Designing a minibinder against a DsrE/DsrF/DsrH-like protein

How does a small helical protein grip a surface that mixes oily side chains, exposed backbone and positive charge? This site on a DsrE/DsrF/DsrH-like protein from Micrococcales sets a proline-bearing loop beside a helix displaying tyrosine, arginine and lysine. A binder has to cover the nonpolar parts while finding partners for any polar groups it hides from water.

Target sequence: MSDLKIAVVILETLENNNARVYRGLKTALEFKAAGDDVIVMFDGSGVETLAKIADAGHPMNGLISALGDTIIGACEFCAKSHKVFEPIRDGGFPLLSDNGGEASVRKLVVDGYQIMNF

Starting binder: RRFEEFSPEDQRLIRTLRRRLREEGETSEIIMGIAMDLYEENGPFSPAFAERYNAAYAERFLN

The predicted pose of the binder on its target:
Amino acid sequence: MSDLKIAVVILETLENNNARVYRGLKTALEFKAAGDDVIVMFDGSGVETLAKIADAGHPMNGLISALGDTIIGACEFCAKSHKVFEPIRDGGFPLLSDNGGEASVRKLVVDGYQIMNF
Amino acid sequence: RRFEEFSPEDQRLIRTLRRRLREEGETSEIIMGIAMDLYEENGPFSPAFAERYNAAYAERFLN
């Protein structure tokens, strides 16, 4: 029985380092395939990454589909400041605001998740 | 789906991906890199190609 709890936080952009984005998504898939409690969150500049790969014509879109409900959402403040709020909302992804309008990483740690930043 | 059922544009993309795969190896990282290069050169994949590519990728590398 798996008891690992992992939060994969995507901070990187495709423009700066698409390979790092890819590694983070694949890492989350490895934990998911093992039956672990894995979640994926897009934070900081990484909200731009979600906005792009949520498009069905993007080569990484299949990774988003395979991750499914493990993707808990993106930082709301970051999505607004990076001007990707609407595409993320319209793509059906939650916008997280439980830290004063931002996503709370501390809450994930309180809930028992080990944090892996990409 | 058979190759002949794809549009001419998608056929060119498929041929390019197949050719680069033979020259570059077969890891999921290499295949994704080639697909990203094609995306950057040509824009979003057509719906028909995206469906086929994503299904094949998942079957080969994600199950």

All structures here are computed, and the changes in binding are estimates that no experiment has checked.

At the start, the binder's second helix lays M32, A35, M36 and Y39 against target P59, while its S28 and E29 reach target Y22. The following loop and third helix complete the interface. Each round makes one substitution in the baseline, the best design so far.

Round 1. Binder E9, in the first helix, has no lasting contact with the target. What does E9→S do?

Prediction: Affinity falls sharply, and the binder can no longer be placed reliably. Contacts do not explain this, though serine may destabilize the helix.

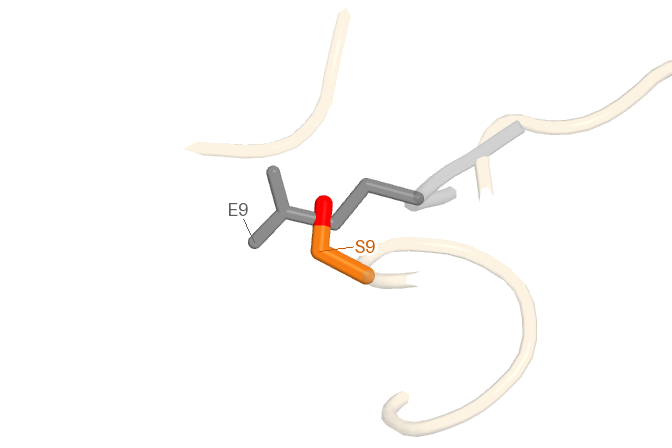
E9→S overlaid on the baseline pose, with the old side chain gray and the new one orange; target residues, blue in these close-ups, are too distant to appear here. The close-ups each come from a single predicted structure, whose polar contacts are dashed; only those that persist from model to model count as bonds in the text.

Round 2. Binder Y39, in the second helix, rests against target H58 and P59. How does Y39→R fare?

Prediction: Binding is reduced, and the docking becomes uncertain. A flexible, charged arginine probably covers the histidine and proline rings less well than a flat aromatic face does.

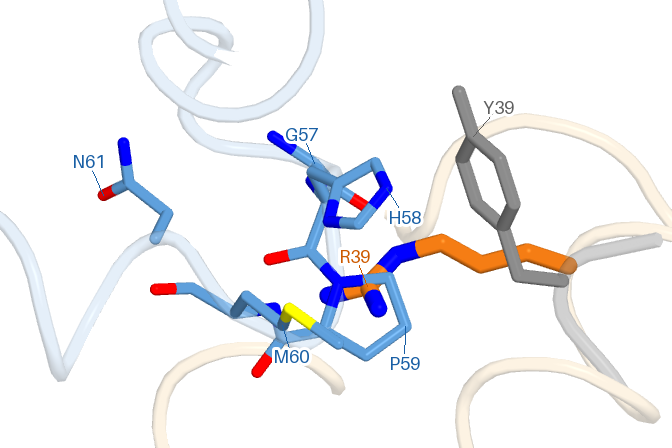
Y39→R overlaid on the baseline pose, beside target G57, H58, P59, M60 and N61.

Round 3. A turn earlier, binder A35 touches target P59 with only a methyl group for a side chain. What follows from A35→I?

Prediction: Affinity falls, with no dependable arrangement of the complex. Several binder residues already surround this proline, so there may be too little room for a branched side chain.

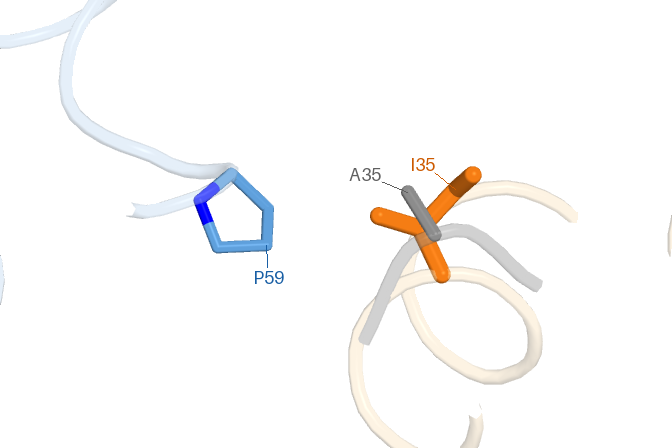
A35→I next to target P59.

Round 4. Binder F61, in the third helix, just grazes target K26. What happens with F61→E?

Prediction: Binding is greatly reduced. The model is too uncertain to show whether glutamate pairs with the lysine. Any attraction between them seems to be outweighed, perhaps by the loss of the ring.

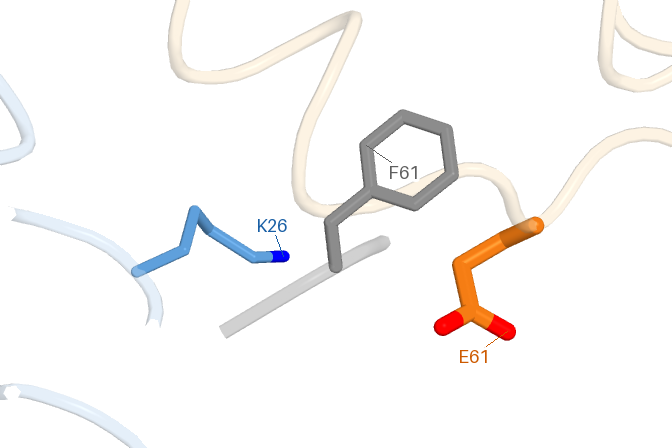
F61→E superimposed on the baseline pose, near target K26.

Round 5. Binder Y53 reaches from the third helix to target P59. What is the effect of Y53→P?

Prediction: Affinity drops steeply, and no clear binding mode emerges. Proline lacks the backbone NH that a helix uses for hydrogen bonding, so it likely distorts the helix as well as removing an aromatic contact.

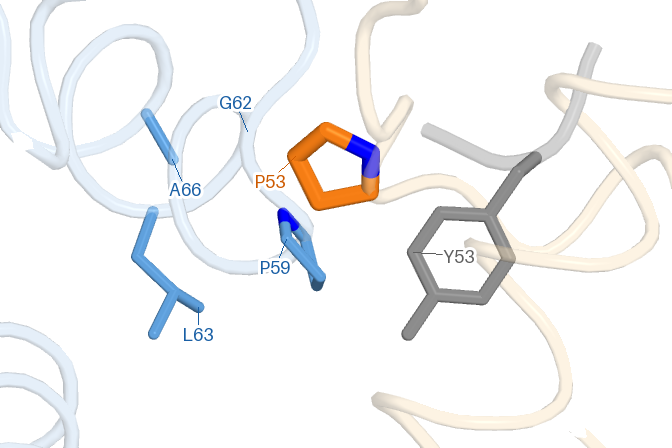
Y53→P overlaid on the baseline pose, with target P59, G62, L63 and A66.

Round 6. Binder E29, in the second helix, lies against target Y22 and forms a salt bridge with target R23. How does E29→H compare?

Prediction: Binding is reduced, leaving the new contacts unresolved. Histidine could in principle lie against a tyrosine, but it offers the arginine no negative charge, which may account for the loss.

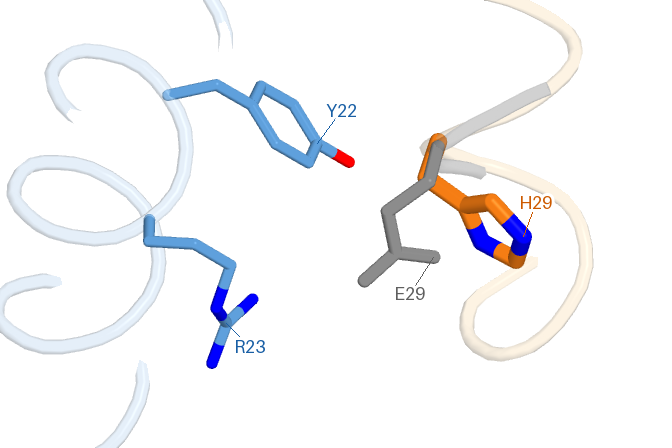
E29→H with target Y22 and R23.

Round 7. Binder E5 sits in a loop near the chain's start and makes no consistent target contact. Does E5→D change anything?

Prediction: Binding is essentially unchanged, so the starting design remains the baseline. D5 also stays clear of the target and keeps the same charge. Elsewhere, the salt bridge from binder E29 to target R23 disappears for no evident reason, suggesting that this particular pairing is not indispensable.

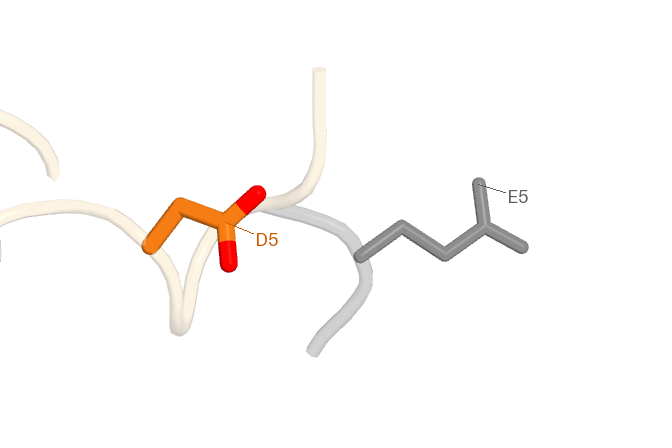
E5→D with the old binder laid onto the new pose and no target residue near enough to draw.

Round 8. Binder F45, in the loop after the second helix, touches target G57 and P59, and its backbone hydrogen-bonds to that of G57. What comes of F45→I?

Prediction: Affinity falls a long way, and the binder's position is in doubt. Isoleucine has the same backbone groups, but it branches close to the main chain and lacks a flat face. It may therefore disturb both the packing and the loop shape that aligns the hydrogen bond.

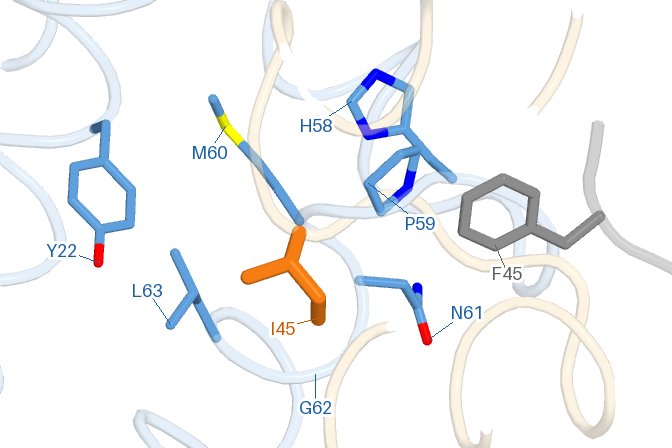
F45→I on the baseline pose, with target Y22 and the stretch from H58 to L63.

Round 9. Binder Y39 meets target H58 and P59 with an aromatic side chain. What about an aliphatic one, Y39→L?

Prediction: Binding is strongly reduced, without a trustworthy pose to inspect. Since arginine and leucine both lose ground, the position seems to favor tyrosine's shape and reach over hydrophobicity alone.

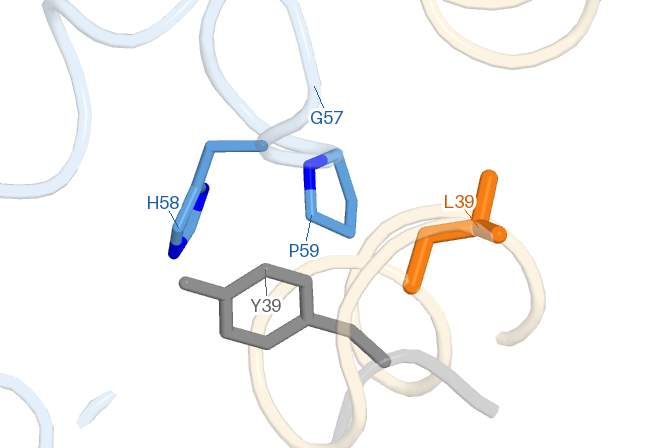
Y39→L overlaid on the baseline pose, near target G57, H58 and P59.

Round 10. Binder Y57, in the third helix, leans on target Y22 and hydrogen-bonds to it. Where does Y57→E lead?

Prediction: There is a large fall in affinity, and the complex is poorly defined. Glutamate can accept a hydrogen bond, but it is shorter and costly to bury, so it probably cannot fill both of tyrosine's roles.

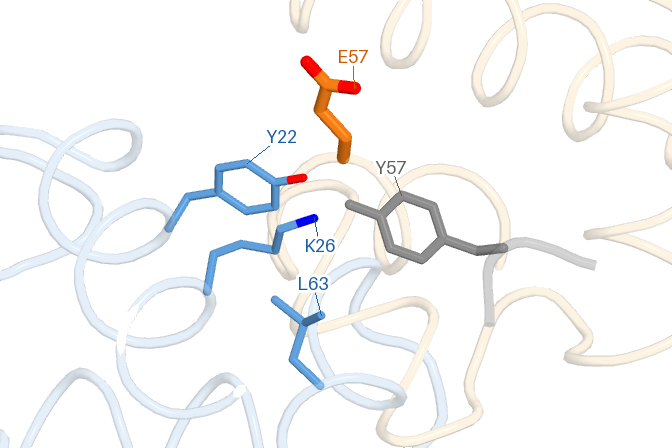
Y57→E on the baseline pose, with target Y22, K26 and L63.

Round 11. Binder P44, in the loop, sits against target G57. How does the design respond to P44→K?

Prediction: Binding is reduced, and the lysine's contacts cannot be assigned. Proline restricts the backbone, so replacing it may loosen the loop that presents binder F45.

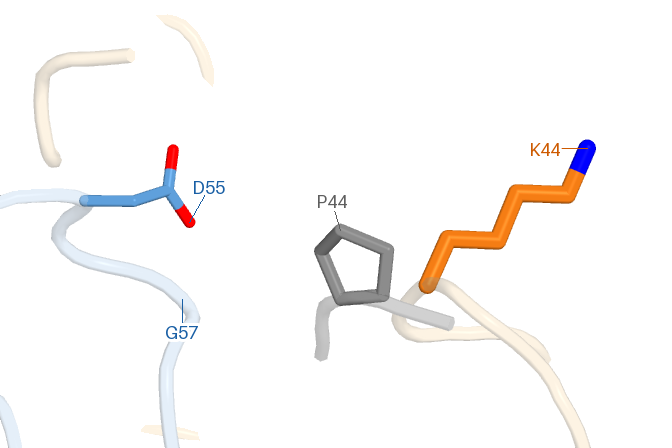
P44→K near target D55 and G57.

Round 12. Binder Y57 offers target Y22 both packing and a hydrogen bond. What does the longer side chain of Y57→R bring?

Prediction: Affinity falls heavily, with no settled placement of the binder. Both charges fare badly here, which points to a preference for a neutral ring with a polar tip.

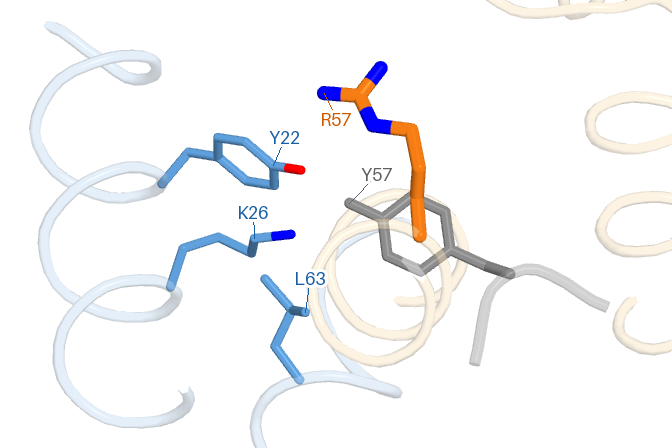
Y57→R superimposed on the baseline pose, with target Y22, K26 and L63.

Round 13. Binder M32, in the second helix, nestles among target Y22, P59 and M60. What is the result of M32→W?

Prediction: Binding is much reduced, and the model finds no convincing fit. Methionine can bend to suit the space between the target's helix and loop, whereas the rigid indole is probably too bulky.

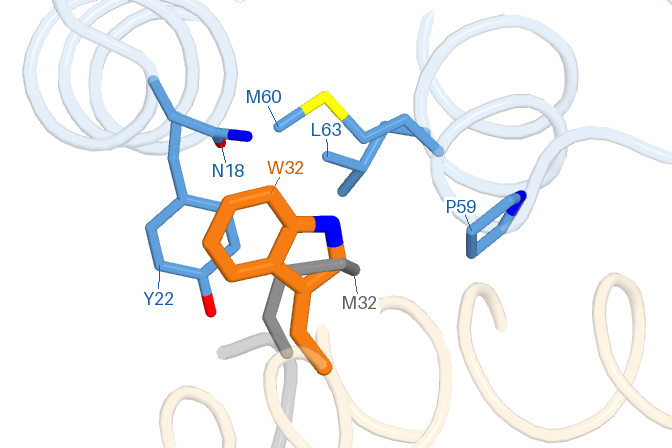
M32→W among target N18, Y22, P59, M60 and L63.

Round 14. Binder E29 combines packing against target Y22 with charge pairing to target R23. How does the nonpolar E29→I perform?

Prediction: Affinity falls, and the binding geometry is unclear. As with histidine, a plausible cost is the loss of negative charge near a basic patch.

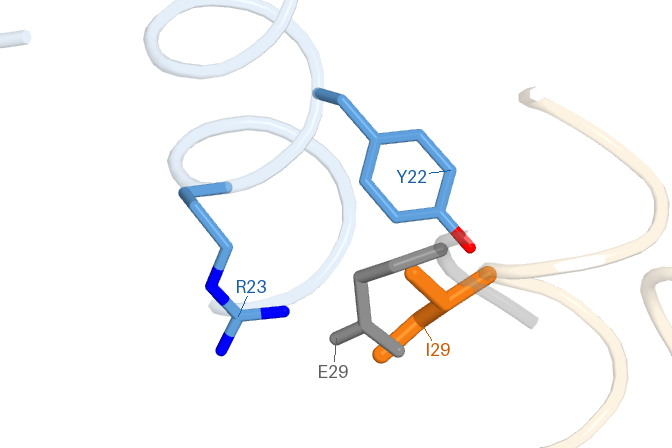
E29→I beside target Y22 and R23.

Round 15. At that same binder position, facing target Y22 and R23, what does the charge reversal E29→K do?

Prediction: Binding is severely reduced, again without a reliable pose. The loss exceeds those with histidine and isoleucine, consistent with repulsion from R23 adding to the missing attraction. Charge may matter here even when a direct salt bridge does not form.

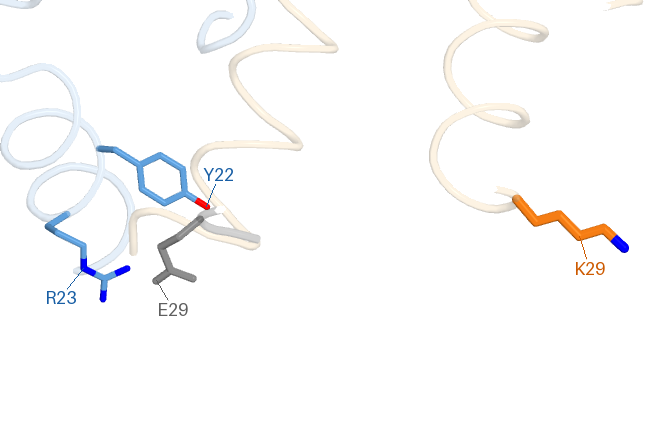
E29→K overlaid on the baseline pose, with target Y22 and R23.

Round 16. Binder F61 makes only glancing contact with target K26. What should we expect of F61→K?

Prediction: Affinity falls sharply, and the interface cannot be modelled with confidence. Repulsion alone is an unlikely explanation, because glutamate also does badly. The sparse target contact explains neither result, and the ring may instead support the binder's own fold.

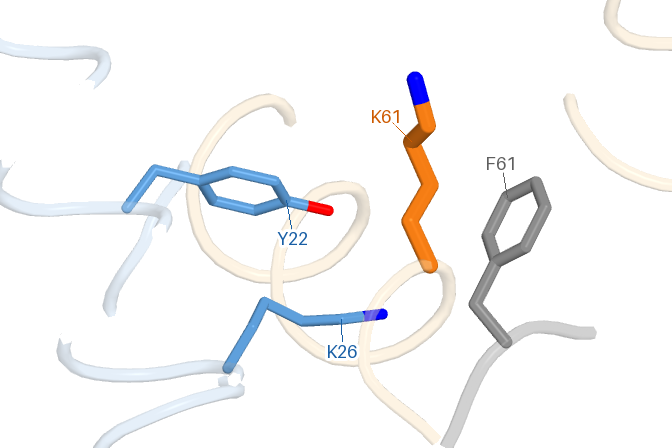
F61→K on the baseline pose, near target Y22 and K26.

Round 17. Binder Y53 rests against target P59. What happens when Y53→F removes its hydroxyl?

Prediction: Affinity rises markedly, and this variant becomes the baseline. F53 still lies against P59, so no new contact explains the gain. One possibility is that the hydroxyl is partly buried without a good partner, and phenylalanine keeps the packing without that cost.

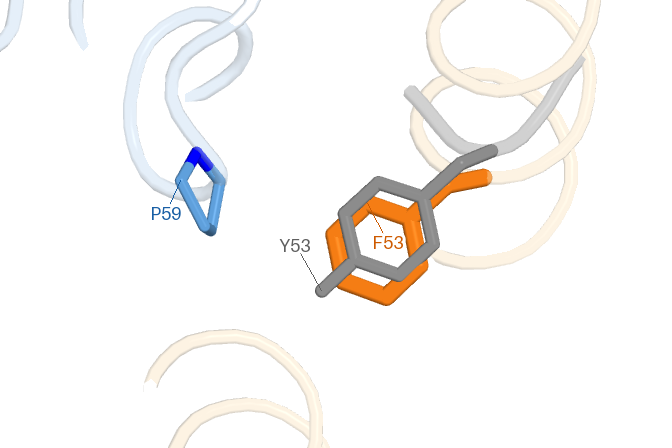
Y53→F next to target P59.

Round 18. In the baseline now carrying F53, binder I31 lies in the second helix with no persistent target contact. What does I31→M do?

Prediction: Binding is improved, and the substitution is kept. M31 makes no steady target contact either, but its neighbor M32 now also reaches target L63. The effect appears indirect: unbranched methionine may suit the helix better or let its packing adjust.

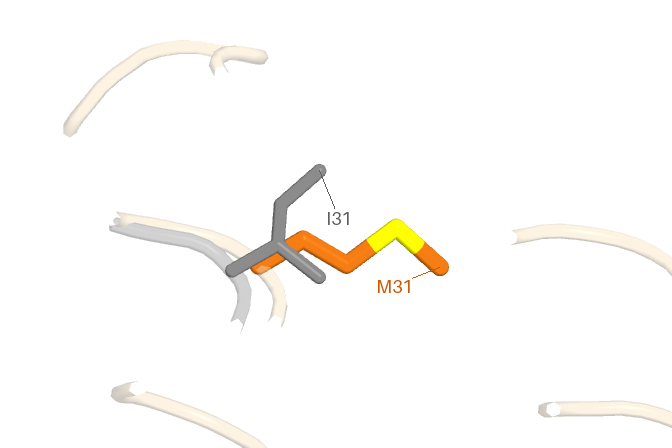
I31→M, with no target residue close enough to show.

The best design overall carries I31→M/Y53→F, with a confidently modelled interface and predicted binding greatly improved over the start.

Final binder: RRFEEFSPEDQRLIRTLRRRLREEGETSEIMMGIAMDLYEENGPFSPAFAERFNAAYAERFLN

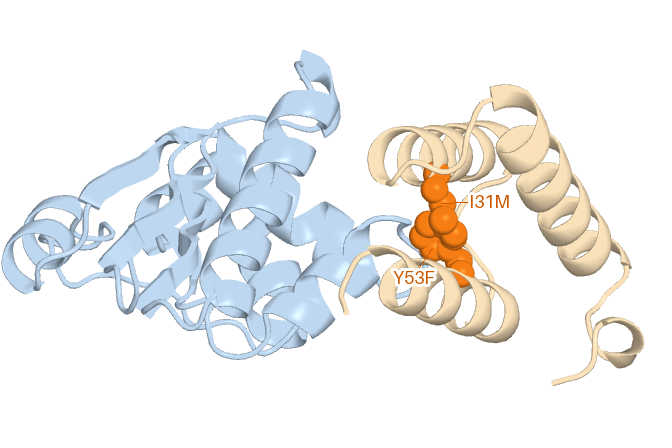
The final complex, with the target pale blue, the binder pale orange and the side chains of I31→M/Y53→F as orange spheres.

What does this target want from a binder? The predictions favor a close, largely nonpolar enclosure around target P59. On the binder, that means flexible methionine at 32, small alanine at 35, tyrosine at 39, and phenylalanine at 45 and 53. Binder P44 lies against target G57, next to the backbone hydrogen bond made by F45. Binder M36 also covers this target loop, though no round tests it.

On the target's neighboring helix, the models favor polar partners. Binder S28, also untested, hydrogen-bonds to target Y22 and K26, and acidic E29 faces target R23. Binder Y57 hydrogen-bonds to target Y22 and, in the final design, rests against target L63. Positions with little or no target contact count too: the predictions prefer methionine at binder position 31 and favor retaining E9 and F61.

The changes they disfavor are extra bulk at binder positions 32 and 35, loss of the aromatic rings at 39, 45, 57 and 61, lysine in place of the loop proline, proline within the third helix, and loss or especially reversal of the negative charge at 29.